Computed design review of a three-helix minibinder against a DUF2946 family protein

The target is a DUF2946 family protein from Paludibacterium, and the sequence shown may be only one domain of it. Every structure and every effect described here comes from computer prediction, and no experiment has confirmed any of it.

Target sequence: MDEIVLKAMAKWPNTPAVYGWLRLDARGQWWIREERLGNPAMTDFFHRNYGRDSAGRFYVQNGPQRVYVSLDVAPYVASPGESGWLTLPWSEQDRARTAYMTPDGMLFLELGGELAVVDDRCLAGVVASGLPDWDGDMRHLPAWFIPSDQEARIPLCPETLPRLLSQYGIIREPKAQISR

The site combines several surfaces. A loop from Trp12 to Val18 supplies an aromatic ring, a polar Asn14 and the exposed Pro16. Nearby lie Ile4 and Ala8 on one helix, Ala41, Met42, Phe45 and Phe46 on another, and Asn62, Gly63, Pro64 and Gln65 along a strand and the loop after it. At one edge, Trp21 and Ile32 sit close to two charged residues, Arg33 and Glu35. The site is therefore largely greasy, with charge at its rim.

The starting binder is a 72-residue minibinder, and it serves as the first baseline.

Starting binder sequence: MTAREKIIKQLDEVVEFYKELPEEDKKIFLELFKAGYAEALYNMYVIEEGDKDITKKEVEEIYKKYLKIMEK

Co-folded model of the target and the binder:
């Protein structure tokens, strides 16, 4: 997080929180209500100031304002880079340790202890290189995924999205904690 | 302090934070600040604390004054 944002969080530990305005989609694109954000400077700020709380809710910290994020799928979106994985929002993680596939064909990676969904626009290529002998039939899902030609294969586990979210402590739709 | 006084104090502190931002970050801050901060103030200081000294419309009016100060 930016230094000025960290100082604001220390000064205002109980900032007013916003819910239901900011959304991260399955392609790593940001939305305020119904408008997609295309401004690179704004999305760069979001990526630098992205965090999670102890309850598993993800947010962008805007100094004295905490903006909780609704997640279409996962808190991170992964795509192939030149020497590893690119993630949105930014993660300084470069190695996948476990892969997961859902019954409907979504691929997830654990990157630095965080859960990322593979961007659907690159998924076919990622499957072709990472599962080179797979026929596409979920009944024949390999036990291993090849994250790159320079790395050892990693476990590939069949899982459902609800179980993955629970396993990684992720809340997709954050709400004010007033239920009583 | 009343909800009105707490909201004004919070908004004064927001303006101080805004003024310390690098110029390139000020526009970014304002775009997010417009995303529901007035509602967040009302929910925190009026609804959650139960102090009905100020209405939602009055919170919006105060918020808009502070937004104008920051937008110049």
């Amino acid at each position: 997080m930016d230094e000025i944002v960290l100082k604001a969080m220390a000064k205002w530990p109980n900032t007013p929180a916003v819910y239901g305005w900011l959304r991260l989609d399955a392609r790593g694109q940001w939305w305020i209500r119904e408008e997609r954000l295309g401004n690179p400077a704004m999305t760069d700020f979001f990526h630098r100031n992205y965090g999670r709380d102890s309850a598993g809710r993800f947010y962008v910290q805007n100094g004295p304002q905490r903006v909780y994020v609704s997640l279409d799928v996962a808190p991170y979106v992964a795509s192939p880079g030149e020497s590893g994985w690119l993630t949105l929002p930014w993660s300084e993680q470069d190695r996948a340790r476990t892969a997961y596939m859902t019954p409907d064909g979504m691929l997830f990676l654990e990157l630095g202890g965080e859960l990322a969904v593979v961007d659907d626009r690159c998924l076919a290529g990622v499957v072709a290189s990472g599962l080179p002998d797979w026929d596409g039939d979920m009944r024949h899902l390999p036990a291993w995924f090849i994250p790159s030609d320079q790395e050892a294969r990693i476990p590939l586990c069949p899982e459902t999205l609800p179980r993955l979210l629970s396993q990684y402590g992720i809340i997709r739709e954050p709400k004010a904690q007033i239920s009583r | 302090m009343t909800a009105r006084e707490k909201i004004i104090k919070q908004l004064d502190e927001v303006v101080e934070f805004y003024k310390e931002l690098p110029e390139e970050d000020k526009k970014i801050f304002l775009e997010l600040f417009k995303a529901g901060y007035a509602e967040a103030l009302y929910n925190m200081y009026v609804i959650e604390e139960g102090d009905k000294d100020i209405t939602k419309k009055e919170v919006e009016e105060i918020y808009k004054k502070y937004l104008k100060i920051m937008e110049k």

In its modelled complex, helix 1 lays Phe17 into a pocket formed by target Ile4, Ala8, Trp12, Gly63 and Pro64, while Glu13 hydrogen-bonds to Trp12. Helix 2 contributes Ile28, Phe29 and Leu32, which cover the Met42, Phe45, Phe46 and Asn62 region. Helix 3 and the loop before it rest mainly on Pro16.

The first variant carries one mutation, Gln10→Phe, on helix 1. Gln10 touches only target Pro16. The predicted binding is essentially unchanged, so the baseline stays as it is. Phe10 reaches Trp12 and Pro64 as well as Pro16. An aromatic ring plausibly suits these neighbors, but the contacts don't explain why the wider reach brings no gain.

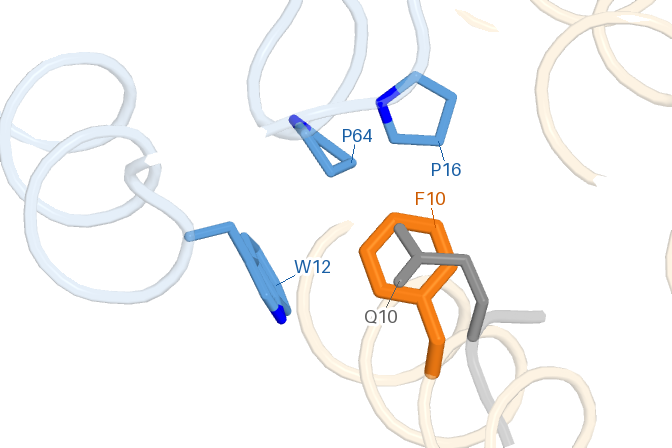
Gln10→Phe beside target Trp12, Pro16 and Pro64, with the old side chain in gray, the new one in orange and the target's residues in blue. These views use one predicted model apiece and draw its polar contacts as dashes; the text counts only contacts that most of the models share.

The next variant pairs Phe29→Ile on helix 2 with Met44→Leu on helix 3. Phe29 packs against target Asn62 and Pro64 and hydrogen-bonds to Asn62 through its backbone; Met44 sits on Asn14 and Pro16. Together the mutations are predicted to diminish binding, and the baseline is kept. Leu44 holds the same two contacts, whereas Ile29 shifts to Phe45 and Asn62, losing Pro64 and the backbone hydrogen bond. The loss of the aromatic ring at 29 is a likely contributor, though the pair was not separated.

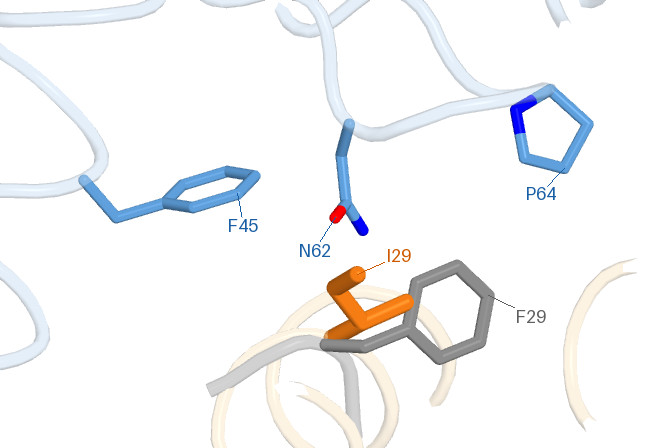
Phe29→Ile beside target Phe45, Asn62 and Pro64.

Another variant joins Phe17→Leu to Phe29→Thr. Phe17 fills the pocket of Ile4, Ala8, Trp12, Gly63 and Pro64, and Phe29 plays the role just described. The modelled interaction gets weaker, and the mutations are dropped. Leu17 keeps only Ile4 and Trp12; Thr29 retains its backbone hydrogen bond to Asn62 but not the Pro64 contact. Both replacements are smaller and lack a ring, which probably leaves the greasy surface less well covered.

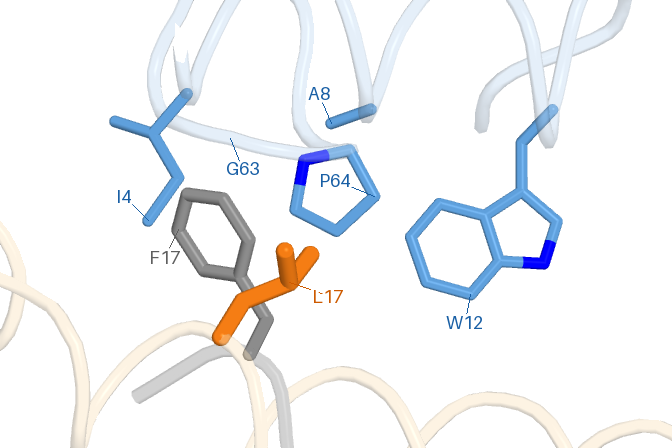
Phe17→Leu beside target Ile4, Ala8, Trp12, Gly63 and Pro64, from the variant that also carries Phe29→Thr.

Phe17→Leu returns, this time with Gln10→Val. The old residues are again the pocket-filling Phe17 and the Pro16-touching Gln10. A large predicted loss follows, and the baseline stands. The model no longer places the binder reliably, so no new contacts can be read. A smaller side chain at 17 may contribute, but the share due to Val10 is unknown.

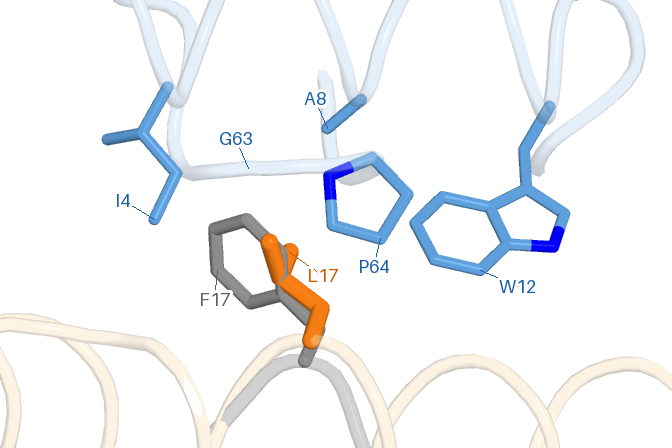
Phe17→Leu at the pocket of target Ile4, Ala8, Trp12, Gly63 and Pro64, from the variant that also carries Gln10→Val.

Phe17→Ser is tried next, together with Ala40→Glu on helix 3. Ala40 is a small residue resting on target Pro16 and Val18. Binding is predicted to fall sharply, and neither mutation is carried forward. Once more the predicted placement is too uncertain to interpret. Serine is small and polar where the baseline has a large aromatic, and glutamate puts charge beside nonpolar residues; either could hurt, and the variant cannot say which does.

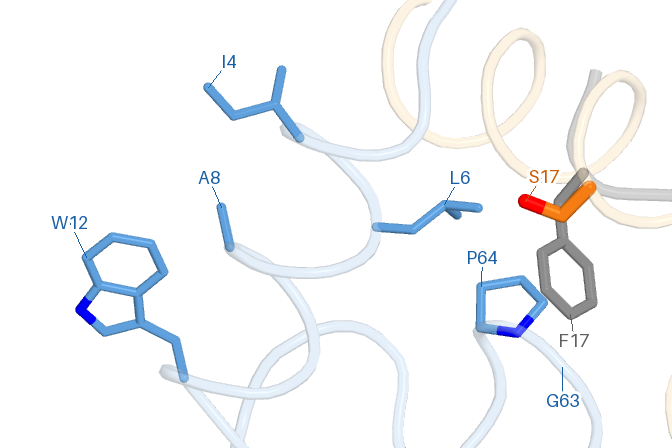
Phe17→Ser near target Ile4, Leu6, Ala8, Trp12, Gly63 and Pro64.

Glu48→Asp, near the end of the helix 3 contact surface, is a single mutation. Glu48 touches only target Ile178. The prediction holds level, and the baseline does not change. Asp48 makes no lasting contact with the target, which suggests that the Ile178 contact adds little.

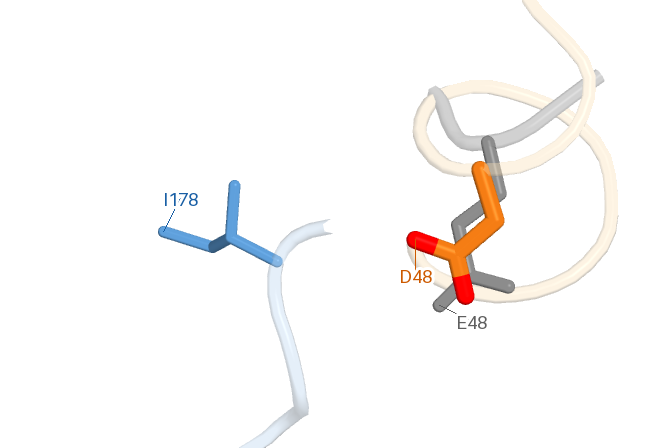
Glu48→Asp near target Ile178.

The following variant combines Phe29→Leu with Ala35→Glu, both on helix 2. Ala35 lies against target Trp21, next to the charged rim. The pair brings a predicted loss, and the baseline remains. Leu29 moves onto Phe45 and Asn62, giving up Pro64 and its backbone hydrogen bond, while Glu35 touches Trp21 and Ile32. Leucine's missing ring may again matter, but this variant alone cannot apportion the loss.

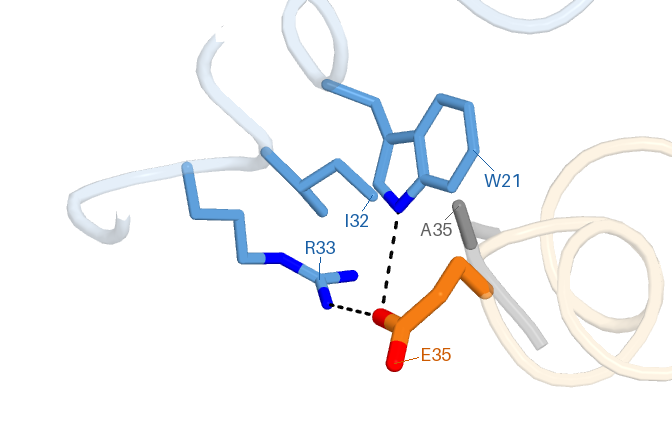
Ala35→Glu beside target Trp21, Ile32 and Arg33, from the variant that also carries Phe29→Leu.

Ala35→Glu appears again, now with Gln10→Phe and with Phe29 intact. The old contacts are Ala35 on Trp21 and Gln10 on Pro16. This time the modelled interaction gets stronger, and both mutations enter the baseline. The binder's Glu35 packs on Trp21 and Ile32 and forms a salt bridge with target Arg33; Phe10 covers Thr15, Pro16 and Pro64. Tyr37 also hydrogen-bonds to the backbone of Pro16. Since Phe10 alone changed little, the opposite charges at Glu35 and Arg33 are a reasonable explanation, although the two mutations may work together.

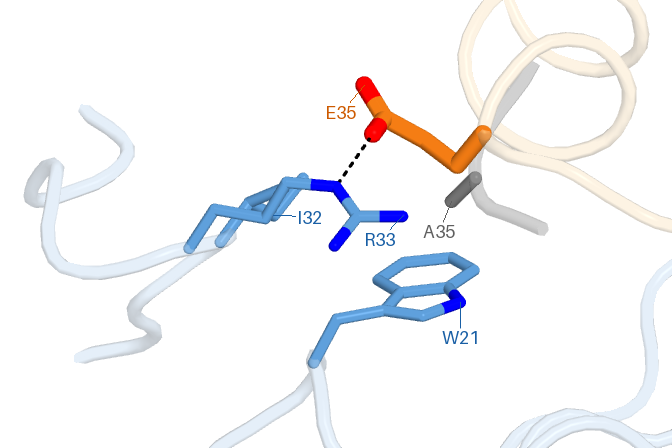
Ala35→Glu beside target Trp21, Ile32 and Arg33, from the variant that also carries Gln10→Phe.

On this new baseline, Glu31→Lys on helix 2 is combined with Met44→Gln on helix 3. Glu31 packs on target Met42, and Met44 on Asn14, Thr15 and Pro16. The variant is predicted to boost binding, and both mutations are carried forward. Lys31 keeps Met42, adds Ile32 and forms a salt bridge with target Glu35. Gln44 stays on Pro16 and hydrogen-bonds to the backbone of Asn14. Charge pairing and the new polar contact both fit the gain, but their shares are not resolved.

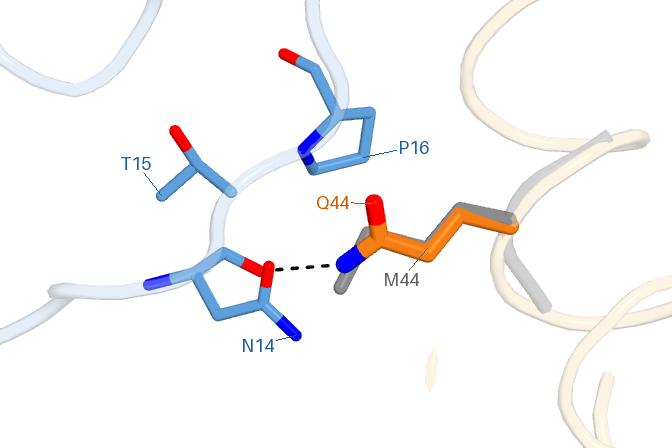
Met44→Gln beside target Asn14, Thr15 and Pro16.

Glu13→Lys and Leu32→Tyr come next. Glu13 hydrogen-bonds to target Trp12 and packs on it; Leu32 nestles among Trp21, Phe46 and Asn62. The predicted loss is large, and the baseline holds. No dependable placement remains to inspect. The mutations reverse a charge at one site and add a bulky, partly polar ring at the other, and which one matters is open.

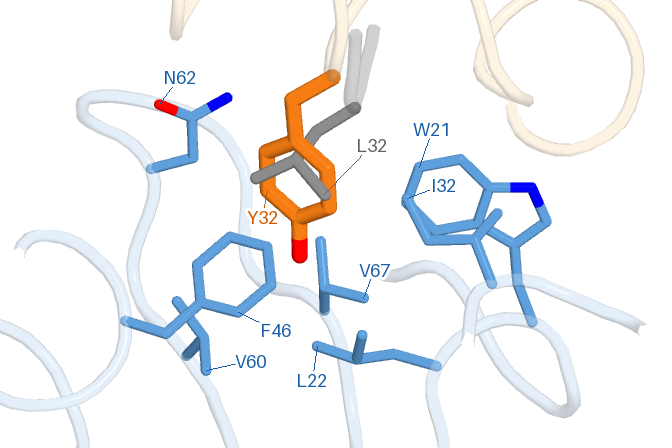
Leu32→Tyr near target Trp21, Leu22, Ile32, Phe46, Val60, Asn62 and Val67.

Two residues at the margin change in the next variant: Glu20→Ala on helix 1, which only grazes target Ile4, and Leu41→Lys on helix 3, which only grazes Pro16. Even so, binding is predicted to drop steeply, and the baseline is retained. Ala20 still brushes Ile4, Lys41 has no stable contact, and Tyr37 loses Pro16 and Val18. A charged side chain at 41 may suit the nonpolar surroundings poorly, but the direct contacts do not account for so large an effect.

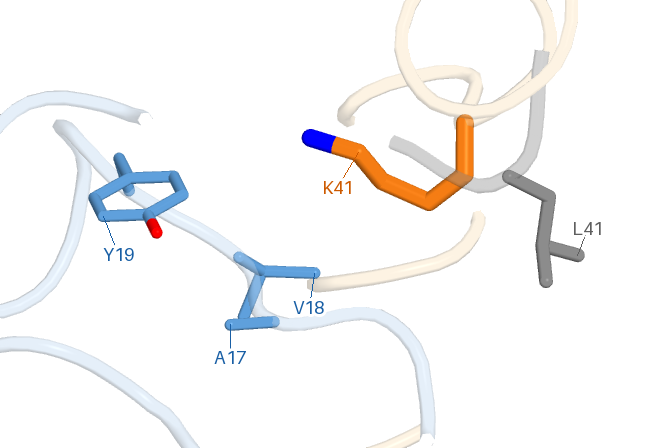
Leu41→Lys near target Ala17, Val18 and Tyr19, with the baseline binder laid onto the variant's pose.

Phe29→His is then paired with Leu41→Phe. Phe29 packs on Asn62 and uses its backbone to hydrogen-bond there, while Leu41 just reaches Pro16. The modelled interaction becomes far weaker, so the baseline is unchanged. His29 still packs on and hydrogen-bonds to Asn62, and Phe41 packs on Pro16, yet Glu13 loses its hydrogen bond to Trp12 and Phe17 leaves that residue. Histidine's greater polarity may be a poor match here, but the pairing hides its effect.

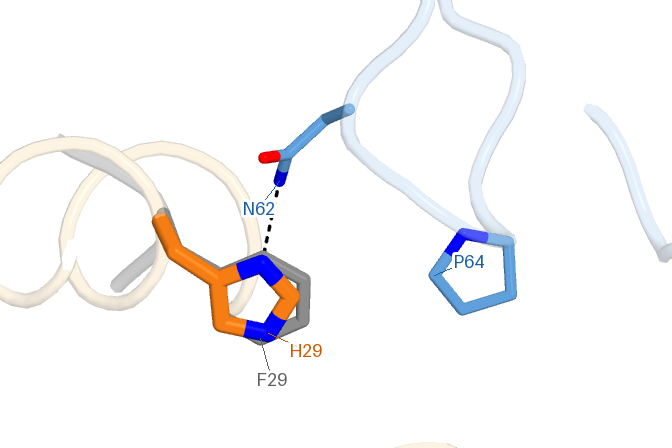
Phe29→His beside target Asn62 and Pro64.

Glu13→Ser joins Leu41→Gln in another variant. Glu13's hydrogen bond and packing on Trp12 are at stake, along with Leu41's marginal touch on Pro16. A severe predicted loss results, and the baseline stays. Ser13 packs on Trp12 without the hydrogen bond, and Gln41 packs on Pro16. Phe17 loses Trp12, and Tyr37 loses its hydrogen bond to Pro16. The shorter, uncharged serine probably replaces glutamate poorly, though position 41 could share the blame.

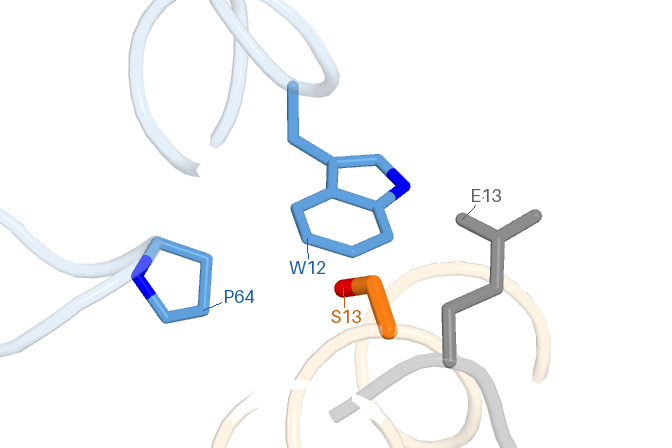
Glu13→Ser beside target Trp12 and Pro64.

Val14→Ile, on helix 1, is tested alone. Val14 packs on target Pro64. The result is a predicted gain, and Ile14 joins the baseline. It touches the same Pro64, while Ile28 gives up Ala41. The slightly larger nonpolar side chain may cover the proline better.

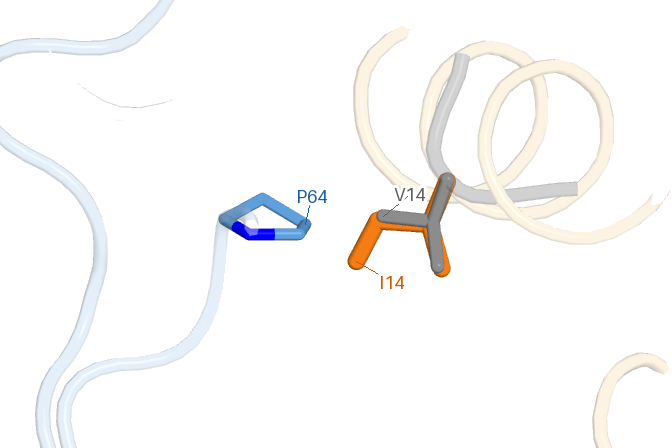
Val14→Ile beside target Pro64.

Glu13→Trp and Leu41→Val are introduced together. The baseline Glu13 hydrogen-bonds to and packs on Trp12, and Leu41 barely meets Pro16. Binding is predicted to diminish greatly, and the mutations are set aside. Trp13 spreads over Ala8, Lys11, Trp12 and Pro64, and Val41 packs on Pro16, but Phe17 loses Trp12 and Phe29 loses Pro64. Added bulk at 13 may disturb its neighbors, so more contact there does not mean a better predicted fit.

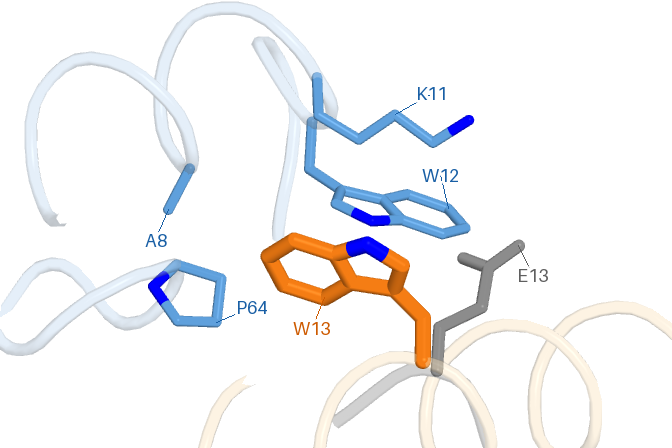
Glu13→Trp beside target Ala8, Lys11, Trp12 and Pro64.

The best design overall is the baseline left standing after these variants. It carries Gln10→Phe, Val14→Ile, Glu31→Lys, Ala35→Glu and Met44→Gln, and its predicted binding is far stronger than that of the starting binder.

Final binder sequence: MTAREKIIKFLDEIVEFYKELPEEDKKIFLKLFKEGYAEALYNQYVIEEGDKDITKKEVEEIYKKYLKIMEK

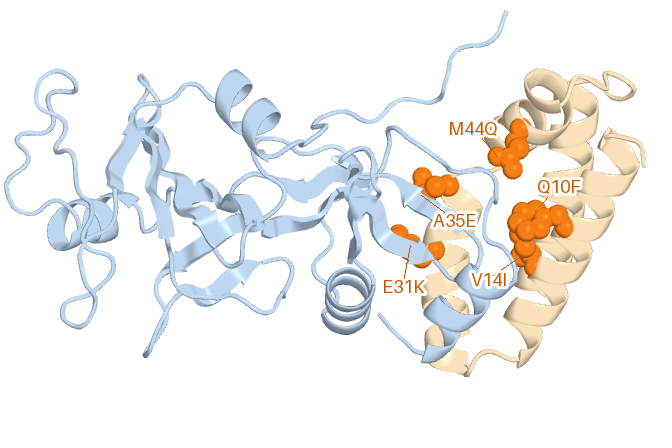
The whole final complex, with the target in pale blue, the binder in pale orange and the side chains that differ from the start as orange spheres.

For this target, the predictions favor a greasy core with matched charges at its rim. Phe17 and Phe29 anchor that core: every variant that replaces either one is predicted to be weaker, although each also carries a second mutation. A large aromatic is the safest choice at both. Position 14 favors a branched nonpolar residue against Pro64, with isoleucine ahead of valine in a clean comparison. Position 10 accepts phenylalanine, whose value alone appears neutral. At the rim, an acid at 35 suits target Arg33 and a base at 31 suits target Glu35, while glutamine at 44 can meet the Asn14 backbone; these gains came in pairs, so their individual sizes remain uncertain. Glu13 is best kept, since lysine, serine and tryptophan all appear in much weaker variants. Leu41 also deserves caution despite its slight contact, because all four replacements coincide with large losses, none of them isolated. Position 48 seems free to vary, at least from glutamate to aspartate. What to avoid is shrinking the aromatic anchors, disturbing the Glu13 contact with Trp12, or judging a mutation by its number of new contacts alone.